# Editing a minibinder against a cyanobacterial DUF4346 protein

The binder covered a largely helical surface of a DUF4346 domain-containing protein from Cyanobacteriota, where nonpolar side chains lay beside a loop and among several charged residues. The starting design was a helical minibinder of 76 residues.

Target sequence: MHKDLLLEDLTAIDHKLSQRYIDLDPKGYFIIYIDQNERLIYAKHFTNVINERGLAVDPETGQVIPVRGKVERTHTTVFSGRTAKELCIKIFEETPDCLVTFLDHAAYLGREFVRAEMALVSGKEYIQD

Starting binder sequence: EEFDFSEDEVIDYFYDNYYDFLIEIGDDDDDEDVEEILEEFISKLREALKAGDKREVLRIIFEFYSELVDYYLEKQ

Co-folded model of the target and the binder:
């Protein structure tokens, strides 16, 4: 019972994030998290693929995102770094095809990577907003 | 590949996001050194906009927040 509710909650959150970036940046979106032990910021990039009903789907399985919470979406690229600046270099200077094409997306990521870095420095939990 | 925003709209957008960031980190700031950082980034942003370099505009907007964090962490 509890575990079923948690899976639905995670599914709803992932779906909300996926839907949000379909409206803003056609190149896709990032799921950001930190690892306090390694002191790293991670950013997994996912493309947007839209089915006939206007819903985001996993390009490999065709399933509506998220898929039941049991199967993680296939990411296109994983970036990692110790600082927001390192992530900036990797995403904007070292990646041949820019995965960020809208002002709103660039500003959002700048803020989120900074929030993630501050959480690492202070030993606090980071939750992508 | 045309630019979607005028220079003034991009600059206004930048300031709006900056003010939202200051509120989030709880800075009630009178810090004039931050204004120098802003001026430098505004100059870089204007240069990139004049050149029509969309990727550089996006990079500058992203990079600005990391420069602010470095500043505040060094201030401690």
């Amino acid at each position: 019972m509890h575990k079923d509710l948690l899976l639905e909650d995670l599914t709803a959150i992932d779906h909300k994030l996926s839907q949000r970036y379909i409206d803003l940046d056609p190149k896709g979106y990032f799921i950001i998290y930190i690892d306090q032990n390694e002191r790293l910021i991670y950013a997994k990039h996912f493309t947007n693929v839209i089915n006939e009903r206007g819903l985001a789907v996993d390009p490999e399985t065709g399933q509506v995102i998220p898929v039941r919470g049991k199967v993680e979406r296939t990411h296109t690229t994983v970036f990692s770094g110790r600082t927001a600046k390192e992530l900036c270099i990797k995403i904007f200077e070292e990646t041949p095809d820019c995965l960020v094409t809208f002002l709103d997306h660039a500003a959002y990521l700048g803020r989120e990577f900074v929030r993630a870095e501050m959480a690492l420095v202070s030993g606090k939990e980071y939750i992508q907003d | 590949e045309e630019f979607d925003f005028s220079e003034d709209e991009v600059i206004d957008y930048f300031y709006d996001n900056y003010y939202d960031f200051l509120i989030e980190i709880g800075d009630d700031d009178d810090d004039e050194d931050v204004e120098e950082i802003l001026e430098e980034f505004i100059s870089k942003l204007r240069e990139a906009l004049k050149a029509g370099d969309k990727r550089e505009v996006l990079r500058i907007i992203f990079e600005f927040y990391s420069e602010l964090v470095d500043y505040y962490l060094e201030k401690q």

All structures and binding effects described here came from computation, not experiment. Each design was made from the running best and compared with it, and edits always refer to the binder.

1. L58Q changed a leucine in binder helix 3 that lay against target T101, F102, L103 and A106. Predicted affinity fell sharply, and no reliable bound arrangement emerged. A polar amide was probably a poor fit for this mostly nonpolar site, where it would shed water with little in return.

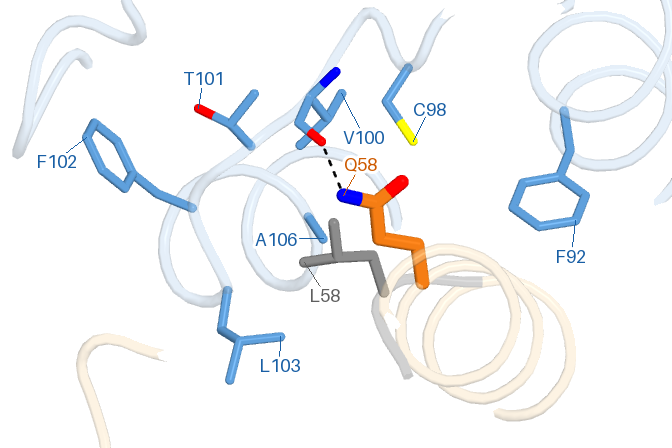
L58Q near target T101, F102, L103 and A106, with the old side chain gray, the new one orange and target residues blue. These views use one predicted model apiece and draw its polar contacts as dashes; a bond that most other predictions lack is treated as absent in the text.

2. R55N replaced a helix 3 arginine that hydrogen-bonded to the backbone of target F92, T95 and P96 and touched C98. The edit was predicted to be deleterious. Asparagine only grazed target F92 and C98, and was presumably too short to reach the backbone oxygens that arginine had engaged.

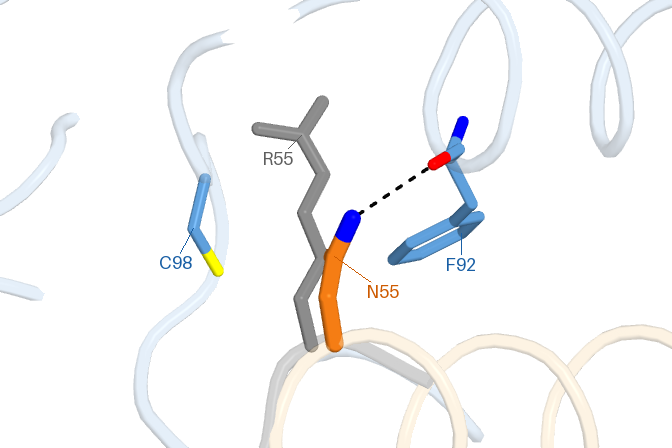
R55N beside target F92 and C98, with the old binder overlaid on the new pose.

3. V69Y enlarged a helix 3 residue that touched target V114 and M118. The modelled interaction got stronger, and this design became the running best. Tyrosine kept both neighbors and added target E117, while binder F62 gained contact with target I91 and A106. Broader coverage may have outweighed the backbone hydrogen bonds that binder Y13 lost.

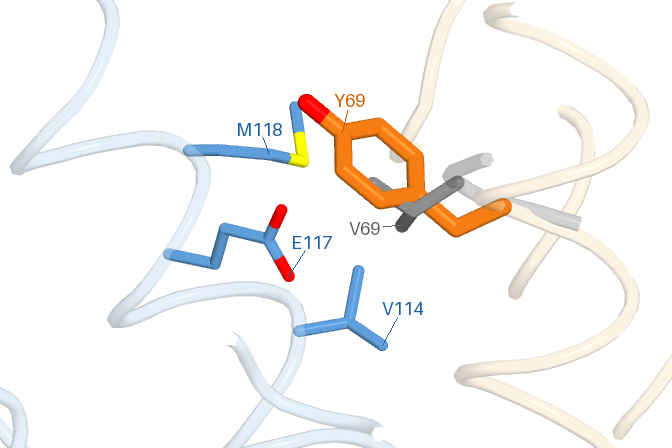
V69Y with target V114, E117 and M118.

4. S66I put a branched hydrocarbon in place of a helix 3 serine next to target A84 and K85. The edit was predicted to be neutral and was not kept. Isoleucine also reached target V114, but the binder shifted and its E24 lost a salt bridge to target R115. Gains and losses may have cancelled.

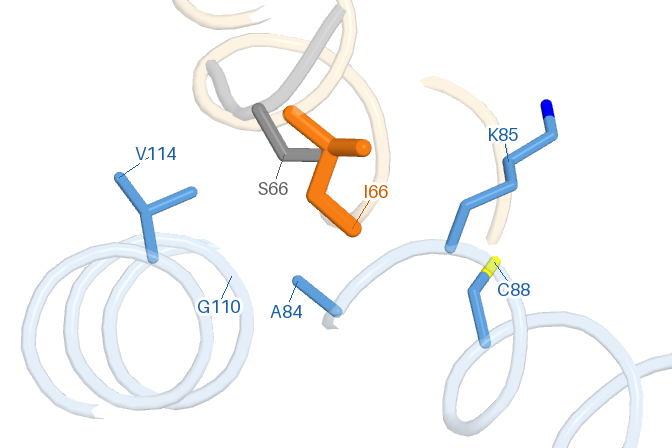
S66I among target A84, K85 and V114, with the old binder overlaid on the new pose.

5. Y65H exchanged a helix 3 ring resting on target A107, G110 and R111 for a smaller one. Predicted affinity held about level, so tyrosine stayed. Histidine touched the same residues, suggesting that either ring could cover this spot.

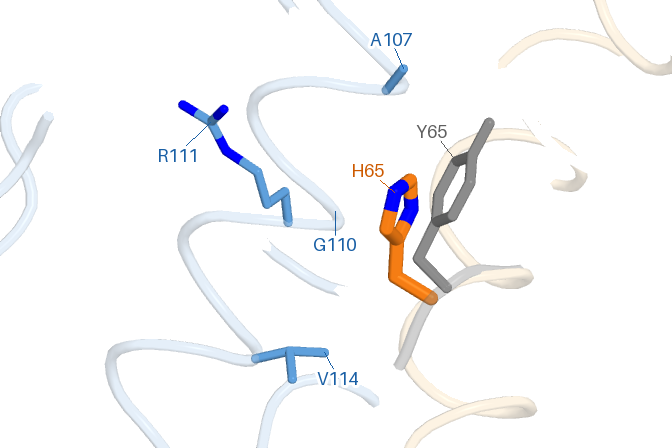
Y65H against target A107, G110 and R111, with the old binder superposed on the new pose.

6. E24D shortened a helix 1 glutamate that formed salt bridges with target R111 and R115. The design performed about equally in silico and was set aside. Aspartate paired only with target R111, so the bridge to R115 may have been worth little, as is common for charge pairs exposed to water.

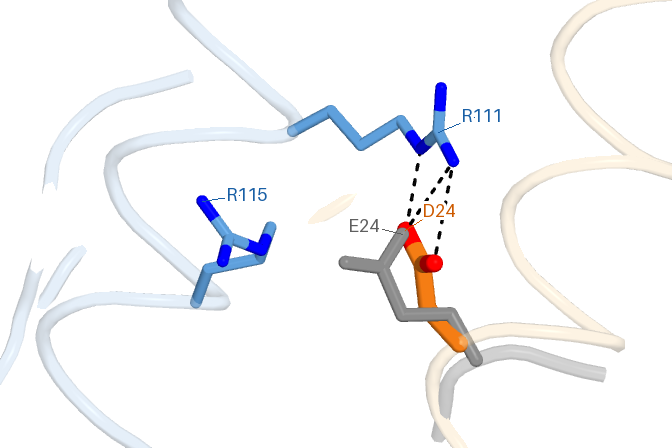
E24D with target R111 and R115.

7. E32P+Y65H combined an edit in helix 2, where glutamate had no lasting target contact, with the ring exchange over target A107, G110 and R111. Predicted affinity rose, and both edits were carried forward. Proline made no lasting contact either, but the binder shifted: H65 now touched target L17, A107 and R111, and binder D4 formed a backbone-to-backbone hydrogen bond with target T101. Since Y65H alone had been neutral, proline probably mattered, by itself or together with histidine, perhaps by restricting the binder's backbone.

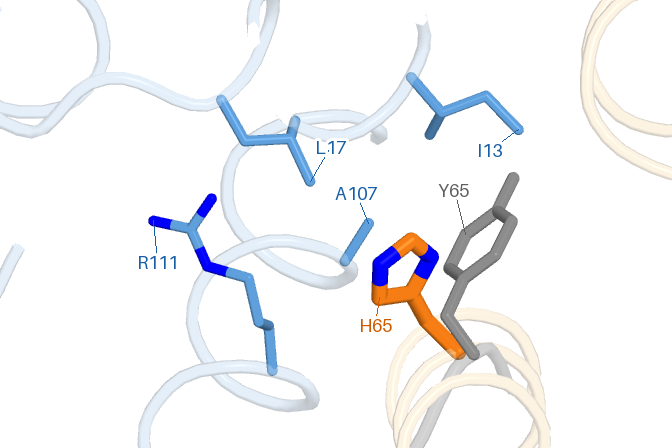
Y65H near target I13, L17, A107 and R111, with the old binder overlaid on the new pose.

8. N17K altered a helix 1 asparagine that hydrogen-bonded to target K16. This design was predicted to bind more weakly. Lysine only brushed target I13, K16, L17 and D104, and binder D4 lost its bond to target T101. Giving up the asparagine's hydrogen bond was a plausible cause, possibly compounded by bringing two lysines together.

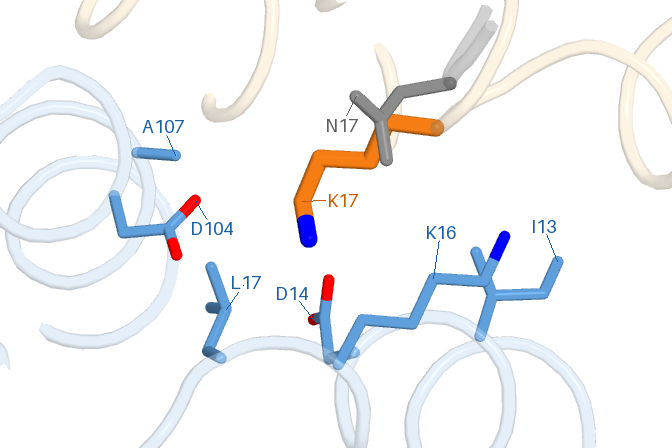
N17K among target I13, K16, L17 and D104.

9. N17Y replaced the same partner of target K16 with an aromatic residue. It underperformed in silico. Tyrosine lay against target I13 and L17 but made no bond to K16. Both substitutions therefore suggested that asparagine's small, hydrogen-bonding amide suited this site better than a longer side chain.

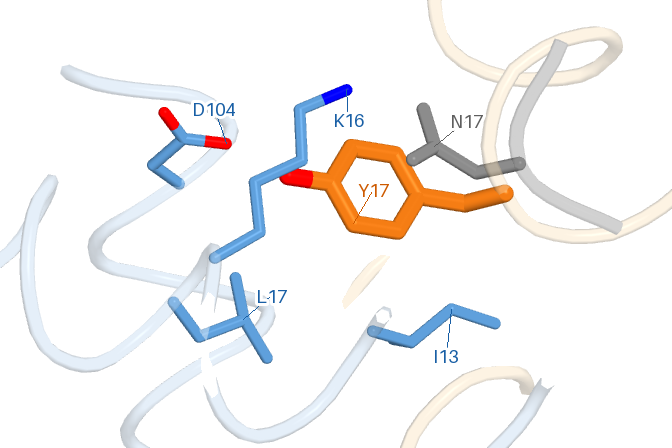
N17Y beside target I13, K16 and L17.

10. D70Q removed the charge from a helix 3 residue that by now only skimmed target V114 and M118. The modelled interaction was essentially unchanged, and the running best stood. Glutamine made equally marginal contact, which probably left its chemistry little to influence.

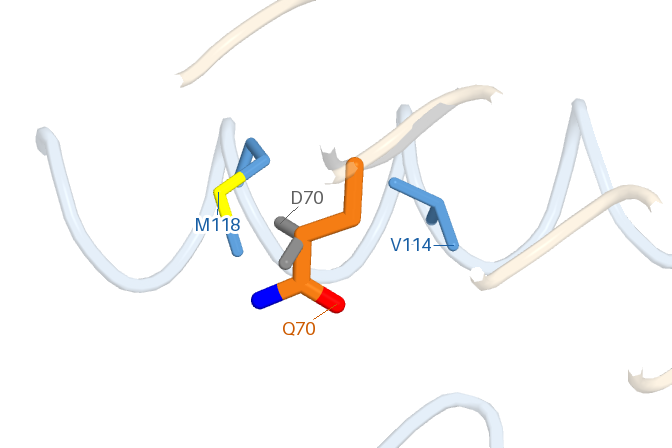
D70Q near target V114 and M118.

11. I61K introduced a charge at a helix 3 isoleucine seated on target A106 and A107. The design was predicted to bind far more weakly. Lysine touched both alanines and target L103, but the binder moved and its F3 and D4 lost contacts with the target loop. These nonpolar neighbors likely could not compensate for burying a charge.

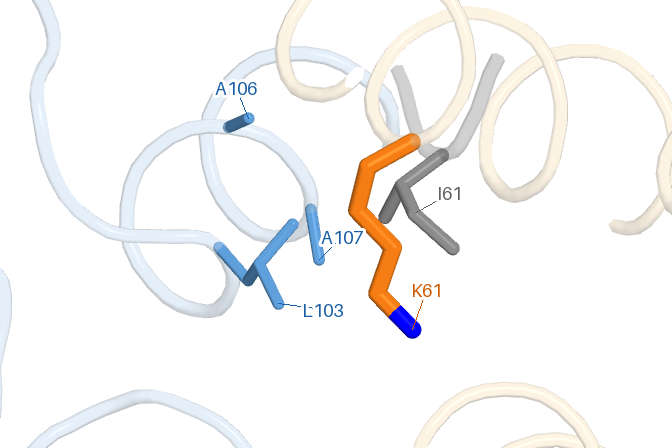
I61K against target L103, A106 and A107.

12. H65V swapped the histidine touching target L17, A107 and R111 for a small aliphatic residue. Predicted affinity scarcely moved, and histidine was retained. Valine still met target A107 and R111, so a ring seemed unnecessary here. Binder D4 lost its backbone bond to target T101, suggesting that this loss alone need not be costly.

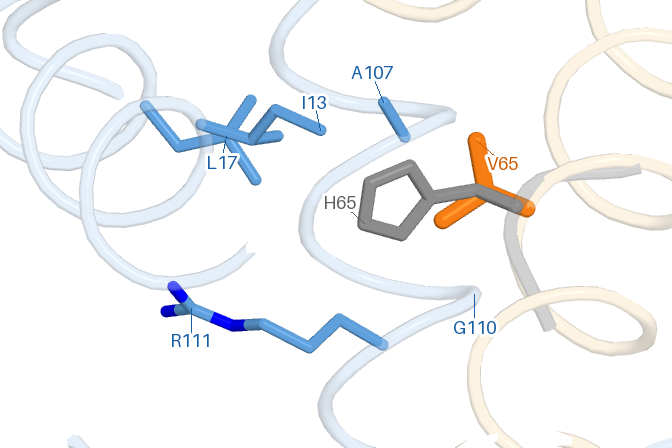
H65V with target L17, A107 and R111.

13. R55W replaced the arginine that now hydrogen-bonded to target F92 and T95 and leaned on C98. The modelled interaction got weaker. Tryptophan pressed against target F92 and C98 in a shifted pose, without those hydrogen bonds. As with asparagine, the likely deficit was arginine's combination of reach and multiple donors, which bulk did not replace.

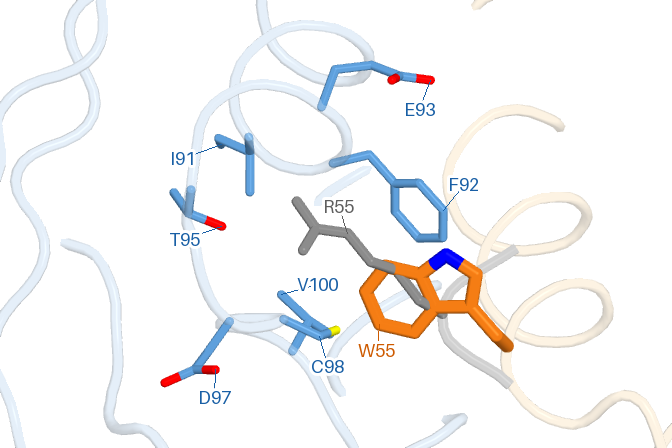
R55W near target F92, T95 and C98.

14. R59M+Y72W changed two helix 3 residues: an arginine that touched target F92 and formed a salt bridge with E93, and a tyrosine lying on target L7 and L10. The pair was predicted to be strongly deleterious. Methionine kept only target F92, tryptophan found no stable contact, and the binder shifted. Either the lost bridge or the lost leucine contacts could have been responsible, as neither edit was tried alone.

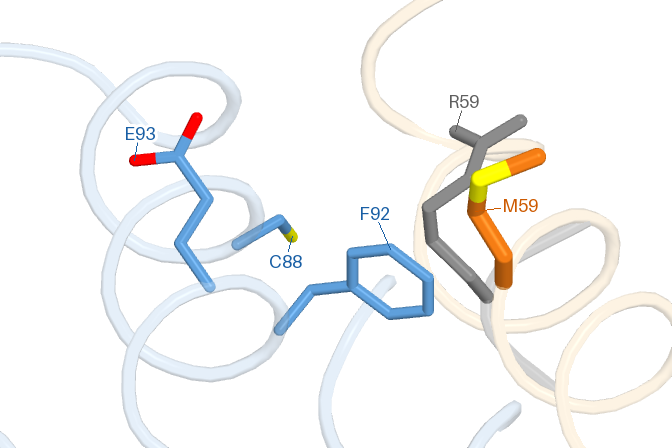
R59M beside target C88, F92 and E93.

15. F62E substituted an acid for the helix 3 phenylalanine surrounded by target C88, F92, A106, L109, G110 and F113. Predicted affinity fell steeply, and the binder could not be placed with confidence. The ring had filled a hydrophobic pocket, where a carboxylate would probably leave space empty and find no countercharge.

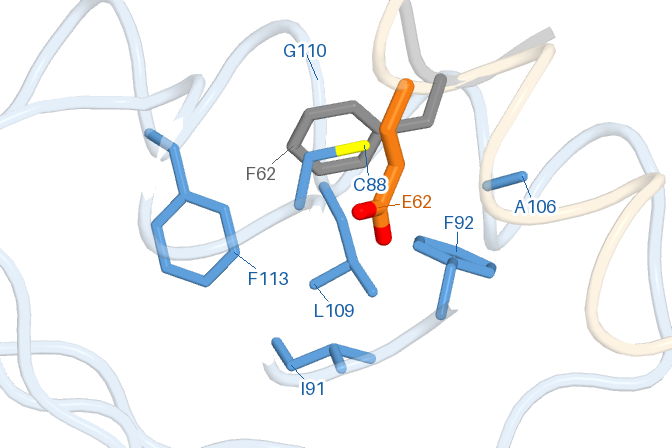
F62E superposed on the earlier design's pose, among target C88, F92, A106, L109 and F113.

16. F3Y added a hydroxyl to a phenylalanine in the binder's N-terminal loop that touched target C98. This edit was predicted to be neutral and was dropped. Tyrosine made the same contact, and its hydroxyl apparently added nothing.

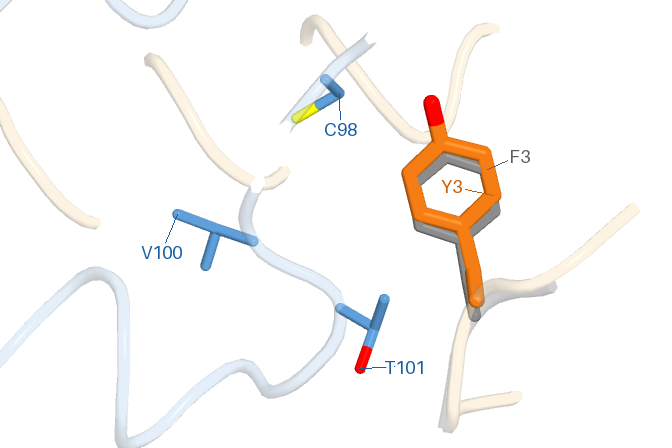
F3Y near target C98, V100 and T101.

17. D16R reversed the charge of a helix 1 residue with no persistent target contact. The design outperformed the running best in silico and took its place. Arginine had no persistent contact either, but nearby binder Y13 regained hydrogen bonds to the backbone of target L103 and D104, and binder F3 moved from target C98 to T101. Reduced repulsion within the very acidic binder may have helped, though the contacts gave no direct explanation.

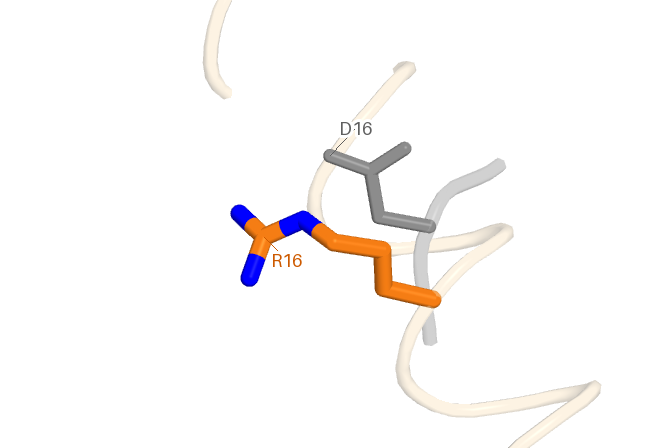
D16R, with no target residue close enough to be drawn.

18. F62I+E63R changed the phenylalanine in the pocket between target F92 and F113, along with an adjacent glutamate that had no regular target partner. Predicted affinity fell. The binder shifted, and isoleucine kept target C88, F92, A106 and L109 but lost G110 and F113. Arginine touched target I89 and approached the like charge of K85. An underfilled pocket and repulsion were both plausible causes, and their effects could not be separated.

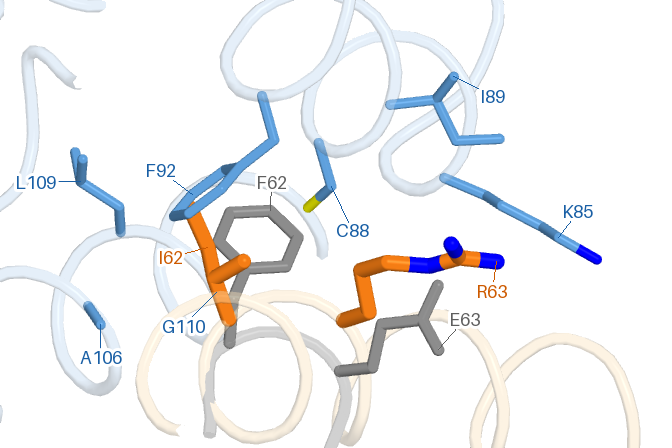
F62I+E63R with target K85, C88, I89, F92 and L109.

19. E2D+Y69Q altered an N-terminal glutamate that touched target T101 and formed a salt bridge with K27, plus the tyrosine resting on target R111 and V114. The design was predicted to bind more weakly. Aspartate lost the bridge and hardly reached target T101, while glutamine contacted target R111, V114 and R115. The shorter acid, the missing ring or both may have been to blame.

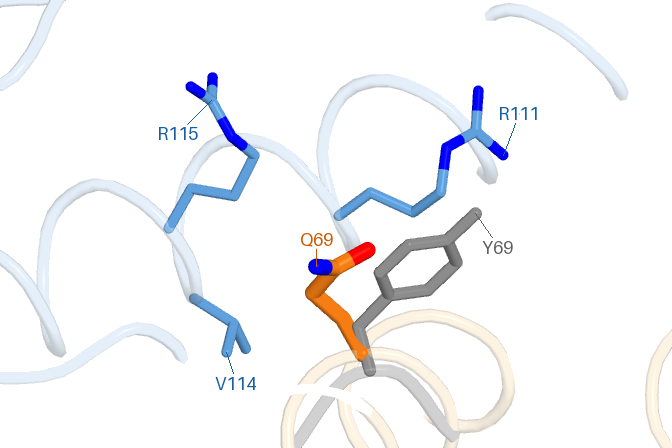
Y69Q beside target R111, V114 and R115.

The best design overall was design 17, which carried D16R+E32P+Y65H+V69Y. It was predicted to bind far more tightly than the starting design, and its interface was modelled with confidence.

Final binder sequence: EEFDFSEDEVIDYFYRNYYDFLIEIGDDDDDPDVEEILEEFISKLREALKAGDKREVLRIIFEFHSELYDYYLEKQ

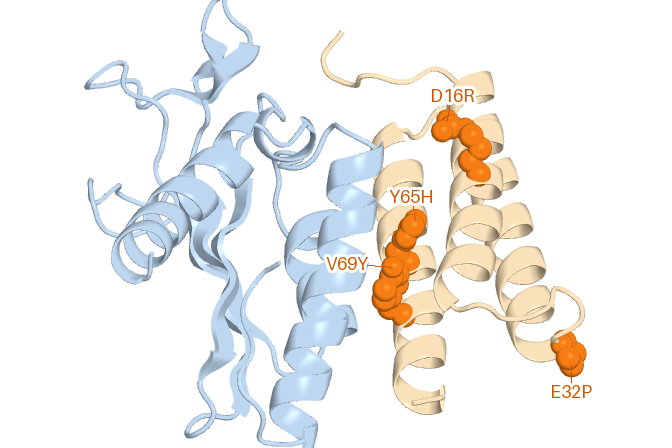
The whole final complex, with the target pale blue, the binder pale orange and side chains that differ from the start as orange spheres.

Against this target, the predictions favored a nonpolar core on binder helix 3: F62 in the pocket lined by target C88, F92, L109 and F113, with L58 and I61 covering the patch around target L103, A106 and A107. Polar or charged replacements at these binder positions were the most damaging single edits.

Around that core, the predictions favored polar side chains of suitable reach: arginine at binder position 55 for the target backbone near F92 and T95, and asparagine over lysine or tyrosine at binder position 17. Tyrosine was preferred to valine at binder position 69, over target V114. Binder E2 and R59, paired with target K27 and E93, seemed worth keeping, as did binder Y72, though each was changed only alongside another edit. Binder positions 3, 24, 65, 66 and 70 tolerated the substitutions tried, while R16 and P32 appeared to help indirectly. Above all, the predictions favored keeping charge and polarity out of the core and avoiding trades of well-placed hydrogen bonds for bulk.